Side-chain preferences of a minibinder at the strands of a ketosteroid isomerase

A tyrosine, offering both a ring to pack against and a hydroxyl to hydrogen-bond with, stood out from the site examined on ketosteroid isomerase from Solitalea. It lay among β-strands bearing valines, methionines and several polar residues. The starting design was a 92-residue minibinder that placed two helices against these strands. Nothing was measured in the laboratory: all structures and outcomes were computed.

Target sequence: MSTASNKEIVNKVNALFAEGDTQTFLDYCSDNVKWGMVGSLALEGKEAIRKEMKSDEYPEPPHIVPNHVIADGDMVMSDGTLSMKKKDGTITNMAYCDVYQFADGKIVELTTYMVTLK

Starting binder sequence: SETEEERRRRMAQLLVFLRFAAMMYNQLRNKLKKAKAGKPVKLYSGPLKGKYDPNKPYTPEERKEIIKYLEEAIENVERFMRMLMAMLEEAS

Predicted starting complex, target first:
């Protein structure tokens, strides 16, 4: 798999997150994919991720504004901003950085760094 | 050349990531100070909300767990910053 293909996958994944399309995101992942949310928790496997992405607290998909995507070998980094709306109408604004590790065109690990904005 | 332009763009983007990491590092350090002082700390990461109720006093065990999570997160961000600096040095 080429570096350009991995970047294209990440661009598509950003759109999938904005659409709330969990299953298509998971189709890009390996069976033993890990998702580490720094300062929060670590998830292993598609089922754990699927359960976590179902959220009663955030009924709508996030509004995501991607910024940069950088590839270096089998690693792709993506940054941007997002906002999430809770059931009570509270909006949380965040900046994020996602680090994707690829093997054979599949995401094997995703590490997410998030910072709350004012 | 094309290679130099791509290198400069990549370096500029790496600096954006490094600035982000530094901001996150500072935010986590401030939260750790508050947690050690017995003050409430909000943990902002997607599904983590609801693990600890910020409107309830933390038990001593919950406070230890919060401190552990923050220390682990700080270590992770430090590794991330080291990786970014190494990538930046390689590109320079």
């Amino acid at each position: 798999m080429s570096t350009a293909s991995n970047k294209e996958i990440v661009n598509k994944v950003n759109a999938l997150f904005a659409e709330g399309d969990t299953q298509t995101f998971l189709d890009y992942c390996s069976d033993n994919v890990k998702w580490g949310m720094v300062g929060s928790l670590a998830l292993e496997g598609k089922e754990a991720i699927r359960k976590e992405m179902k959220s009663d607290e955030y009924p709508e998909p996030p509004h995501i504004v991607p910024n940069h995507v950088i590839a270096d070998g089998d690693m792709v980094m993506s940054d941007g901003t997002l906002s999430m709306k809770k059931k009570d109408g509270t909006i949380t604004n965040m900046a994020y950085c996602d680090v994707y590790q690829f093997a054979d065109g599949k995401i094997v690990e995703l590490t997410t760094y998030m910072v709350t904005l004012k | 050349s094309e290679t130099e332009e791509e290198r400069r763009r990549r370096m500029a983007q790496l600096l954006v990531f490094l600035r982000f990491a530094a901001m996150m590092y500072n935010q986590l350090r401030n939260k750790l100070k508050k947690a050690k002082a017995g003050k409430p700390v909000k943990l902002y990461s997607g599904p983590l909300k609801g693990k600890y109720d910020p409107n309830k006093p933390y038990t001593p065990e919950e406070r230890k767990e919060i401190i552990k999570y923050l220390e682990e997160a700080i270590e992770n961000v430090e590794r991330f910053m080291r990786m970014l600096m190494a990538m930046l040095e390689e590109a320079s």

In the starting model, the binder's first helix ran from target H68 and I70 across C97 to V115. Its second helix covered target V38, M75, M77 and the tyrosine, Y113. Each mutant was built on, and compared with, the best design up to that point, termed the current lead.

(1) M24D/F80V/M87S altered both helices. Binder M24 had rested on target V38, Y113 and V115, F80 on target M77, C97, V99 and Y113, and M87 on target D72, M75 and M77. Of the two designs, the better predicted binder was by far the starting one, which remained the lead. The mutant could not be placed reliably on the target. Lost nonpolar surface and a carboxylate beside valines were both plausible causes, but their effects could not be separated.

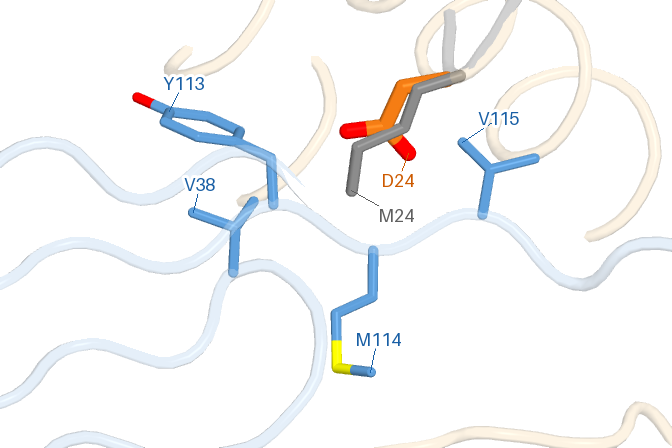
M24D laid onto the earlier pose, with the old side chain in gray, the new one in orange, and target V38, Y113, M114 and V115 in blue. Dashes in these pictures mark polar contacts in a single prediction; the discussion ignores those that don't recur across predictions.

(2) N76L/V77S changed neighbours on the second helix. Both had touched target Y113, and N76 had also hydrogen-bonded to it and contacted target V38. In this mutant, the binder's predicted hold was far weaker, and the lead was retained. No dependable pose emerged. Leucine could not supply the side-chain hydrogen bond and serine offered less nonpolar surface, so either may have undermined the fit around the tyrosine.

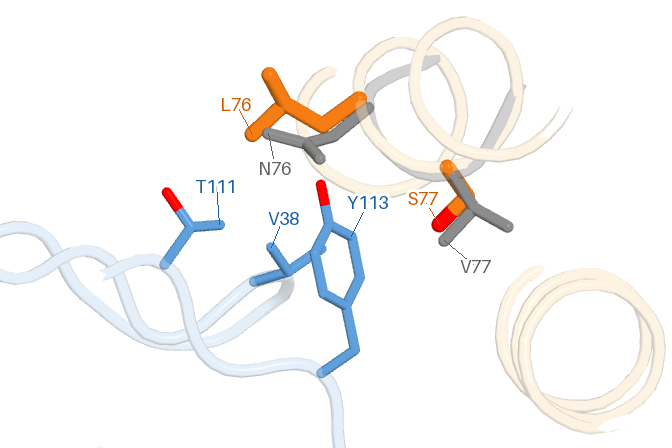
N76L and V77S beside target V38, T111 and Y113.

(3) F20L/Y69F replaced two aromatic residues. Binder F20, in the first helix, had spanned target A95 to C97 and Y113 to V115, while Y69, in the second, had only grazed target G39 and S40. The pair left the modelled hold tighter, and this mutant became the current lead. L20 kept target A95 to C97 and Y113, and F69 settled against G39 and S40. Elsewhere, binder G46 gained a backbone-to-backbone hydrogen bond with target S40, and binder F17 lost target S78. Removing the hydroxyl may have let the binder sit closer to S40, although neither mutation was tested alone.

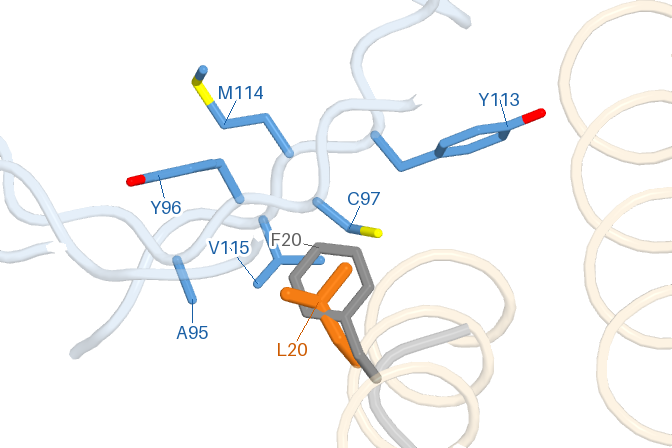
F20L among target A95, Y96, C97, Y113, M114 and V115.

(4) N76K/F80I exchanged the binder amide bonded to target Y113 and the ring lying on target M77, C97, V99 and Y113. The mutant's affinity was estimated to be far lower than that of the current lead, and it was discarded. Its position on the target was uncertain. A long, charged lysine probably substituted poorly for the amide, and isoleucine may not have covered the same surface as phenylalanine.

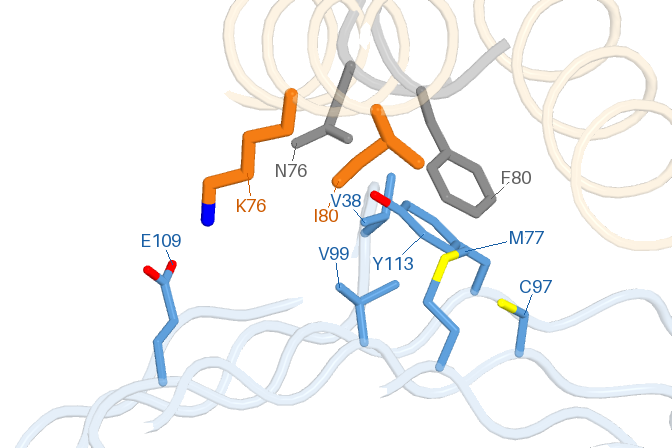
N76K and F80I with target V38, M77, C97, V99, E109 and Y113.

(5) F80V, on its own, shortened the binder side chain that bridged target M77, C97, V99 and Y113. Bearing this mutation, the binder was predicted to bind much less strongly, so F80 stayed. No convincing complex was obtained, presumably because valine was too small to fill this hydrophobic patch. The mutation could therefore have accounted for the first mutant's result, though its companions there were not thereby shown to be harmless.

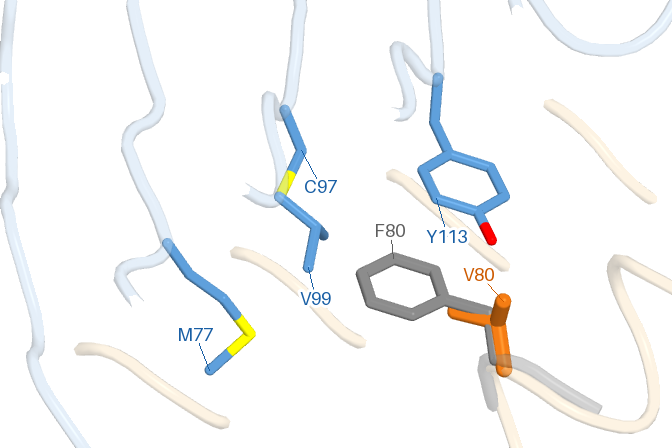
F80V laid onto the earlier pose, with target M77, C97, V99 and Y113.

(6) R10M/Q13L/F17R ran along the first helix. Binder R10 had made no persistent contact, Q13 had touched target H68 and I70, and F17 had met both of these plus target M77, D79 and C97. Between mutant and current lead, the prediction strongly favored the lead, which was kept. The mutant had no well-defined binding position. Arginine's charge may have been costly against target I70 and M77, even with D79 nearby, but the other mutations could have contributed.

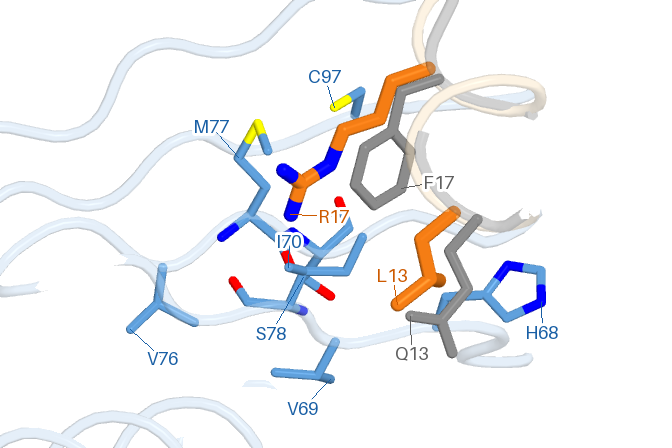
Q13L and F17R superposed on the earlier pose, near target H68, I70, M77 and C97.

(7) L20E introduced an acid where the binder's leucine had contacted target A95, Y96, C97 and Y113. The mutant's computed hold on the target was far weaker, and leucine was retained. The model gave no trustworthy arrangement of the chains. Glutamate would probably have had to shed water against a largely nonpolar surface, with no positive partner among those residues.

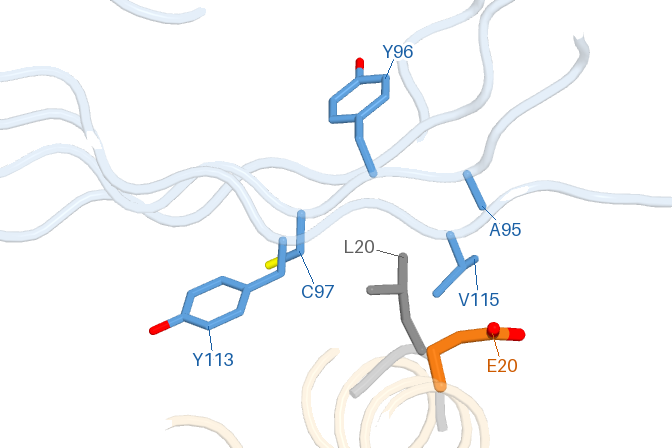
L20E laid onto the earlier pose, with target A95, Y96, C97, Y113 and V115.

(8) M24L/V77S altered two binder residues touching target Y113, of which M24 also reached target V38 and V115. These mutations left the predicted hold looser than the current lead's and were not carried forward. L24 kept the methionine's partners, whereas S77 only brushed V38 and Y113, and binder Q27 lost a hydrogen bond to the backbone of target T116. Poorer packing at binder position 77 would also fit the second mutant, but V77S was never examined alone.

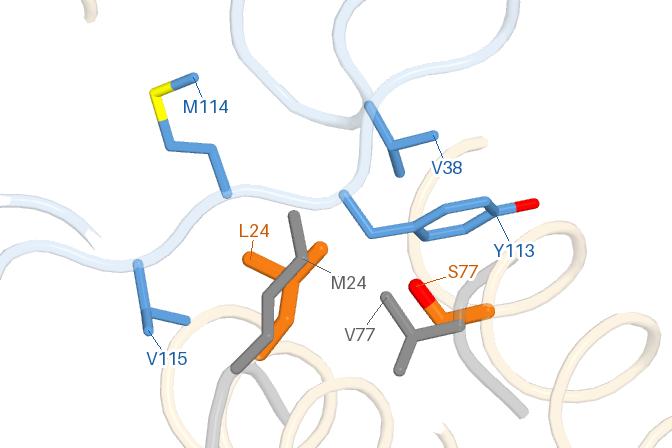
M24L and V77S next to target V38, Y113, M114 and V115.

(9) F17L/A73L/F80I installed branched aliphatic residues on both helices. Binder F17 and F80 had shared target M77 and C97 among their partners, while A73 had lightly touched target V38 and G39. Estimated affinity fell far below that of the current lead, which stood. With no reliable pose, the cause could only be inferred: the loss of both rings may have left gaps, or leucine may have crowded the target loop at V38.

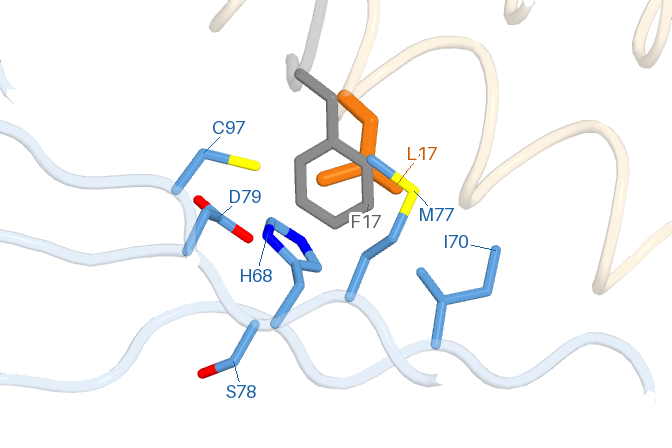
F17L with target H68, I70, M77, S78, D79 and C97.

(10) Q13L/N76F/L84F made the binding face more hydrophobic. Binder Q13 had lain against target H68 and I70, N76 against target V38 and Y113, and L84 against target M77. With these mutations, the binder was expected to bind much less strongly, and none was kept. Its placement was unresolved. The new rings may have been too bulky, and, as in every replacement of N76, the amide that bonded to Y113 was gone.

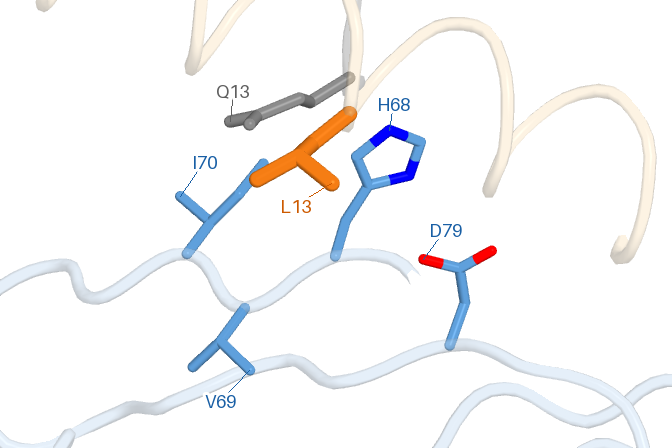
Q13L superposed on the earlier pose, with target H68, V69, I70 and D79.

(11) M24S put a small polar residue in place of the binder methionine lying on target V38, Y113 and V115. Of the two designs, the better predicted binder was the mutant, which became the current lead. S24 made only glancing contact with target Y113, M114 and V115, while binder L20 traded target A95, Y96 and C97 for D79. These contacts did not readily explain the gain. A smaller side chain may have let the helix settle differently, without the charge that aspartate had brought.

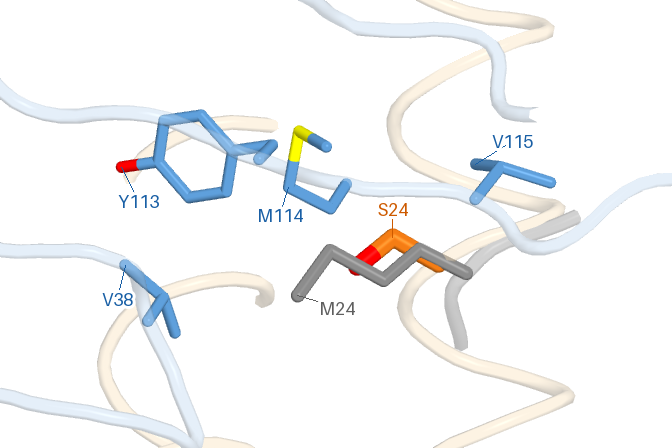
M24S beside target V38, Y113, M114 and V115.

(12) L14F/M23L/Q27S was confined to the first helix. Binder L14 had touched target I70, M23 and Q27 had both touched target V115, and Q27 had hydrogen-bonded to the backbone of target T116. In this mutant, the modelled hold was far weaker, and the lead was unchanged. No credible pose was found. Serine was probably too short to reach that backbone, although altered packing at the other two positions could not be excluded.

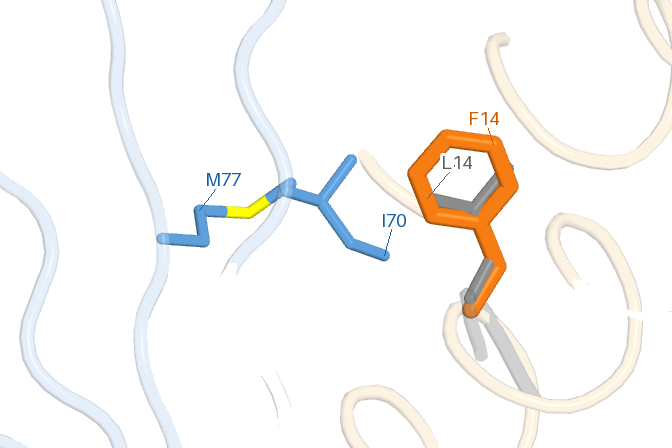
L14F near target I70 and M77.

(13) R10Y/N26Q/F69L addressed the margins of the interface. Binder R10 had skimmed target I70, N26 had lacked a stable target partner, and F69 had rested on target G39 and S40. The combination tightened the predicted hold and was adopted as the current lead. Y10 packed against I70, L69 preserved the contacts with G39 and S40, and Q26 remained unengaged. Binder F17 and S45 lost their packing against target H68 and L41, respectively. The added ring against I70 was a plausible source of the gain, but its contribution was not isolated.

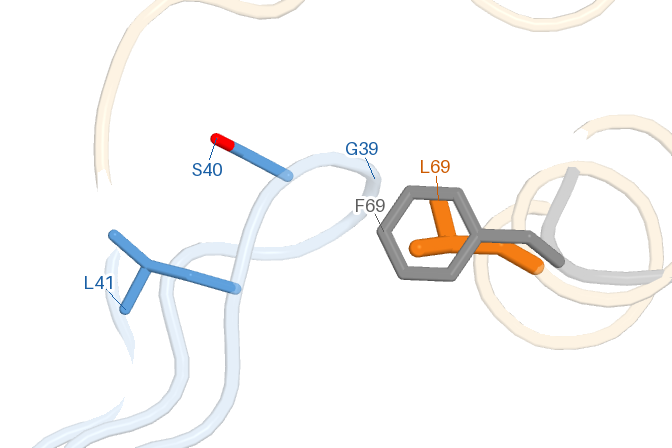
F69L with target G39, S40 and L41.

(14) Q27Y replaced the binder glutamine that lay against target V115 and T116 and hydrogen-bonded to the latter's backbone. The mutant's affinity was estimated to be far lower than the current lead's, so glutamine remained. Y27 made only marginal contact with target M114, and the binder shifted, its L69 leaving target G39 and S40 and its N76 leaving target V38. This suggested that the glutamine helped to keep the binder in register, a role that a bulky ring could not fill.

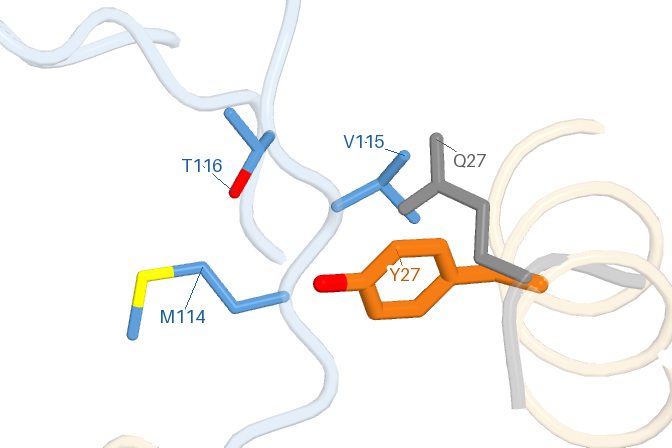
Q27Y beside target M114, V115 and T116.

(15) S45T added a methyl group to a binder loop residue in light contact with target M37, S40 and L41. Bearing it, the binder was predicted to bind about as strongly as before, and the current lead was kept. T45 brushed the same residues and also target M114. Such loose contacts probably left room for the methyl group without burying it usefully.

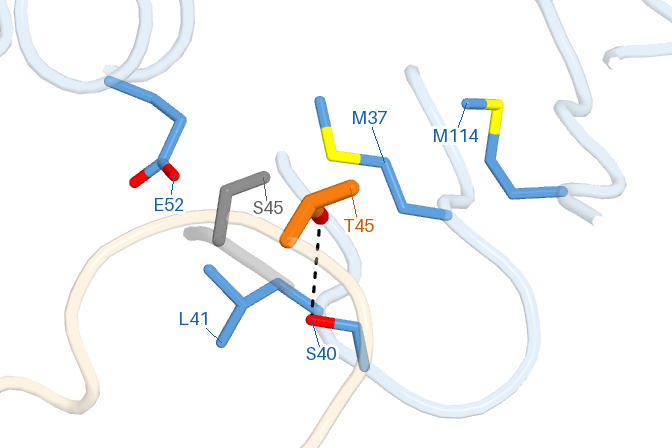
S45T among target M37, S40, L41, E52 and M114.

(16) F17H/M23V changed the binder ring covering target I70, M77, S78, D79 and C97, together with the methionine on target V115. Of mutant and current lead, the lead was by far the better computed binder and was retained. The mutant could not be positioned with confidence. A smaller, more polar ring may have suited this patch poorly, in keeping with the other replacements of F17, or valine may have fallen short of V115.

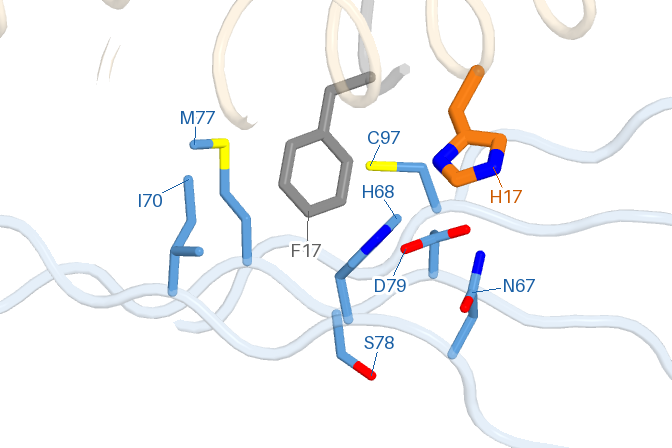
F17H laid onto the earlier pose, near target H68, I70, M77, D79 and C97.

The best design overall was mutant 13, which differed from the start by R10Y/F20L/M24S/N26Q/Y69L. It was predicted to bind far better than the starting design, and its interface was modelled with confidence.

Final binder sequence: SETEEERRRYMAQLLVFLRLAAMSYQQLRNKLKKAKAGKPVKLYSGPLKGKYDPNKPYTPEERKEIIKLLEEAIENVERFMRMLMAMLEEAS

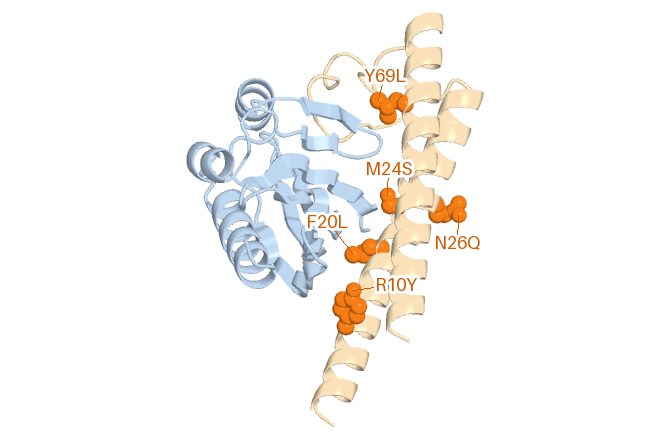
The whole final complex, with the target in pale blue, the binder in pale orange and side chains that differ from the start as orange spheres.

Taken together, the predictions favored phenylalanines at binder positions 17 and 80, covering the patch around target M77 and C97, with M83, L84 and M87 extending the nonpolar face. They also favored two hydrogen-bonding amides, binder Q27 at the backbone of target T116 and N76 at target Y113, with binder V77 alongside. The evidence was direct for F80 and Q27, whereas that for F17, N76 and V77 came from combined mutations, and M83 was never varied.

More bulk was not always preferred: the favored designs had serine at binder position 24 and leucine at 20, and the best also had tyrosine at 10 and leucine at 69. The predictions argued against shrinking F80, placing an acid at position 20 or putting tyrosine at 27, and, less directly, against giving up the ring at 17, the amide at 76 or the nonpolar side chain at 77.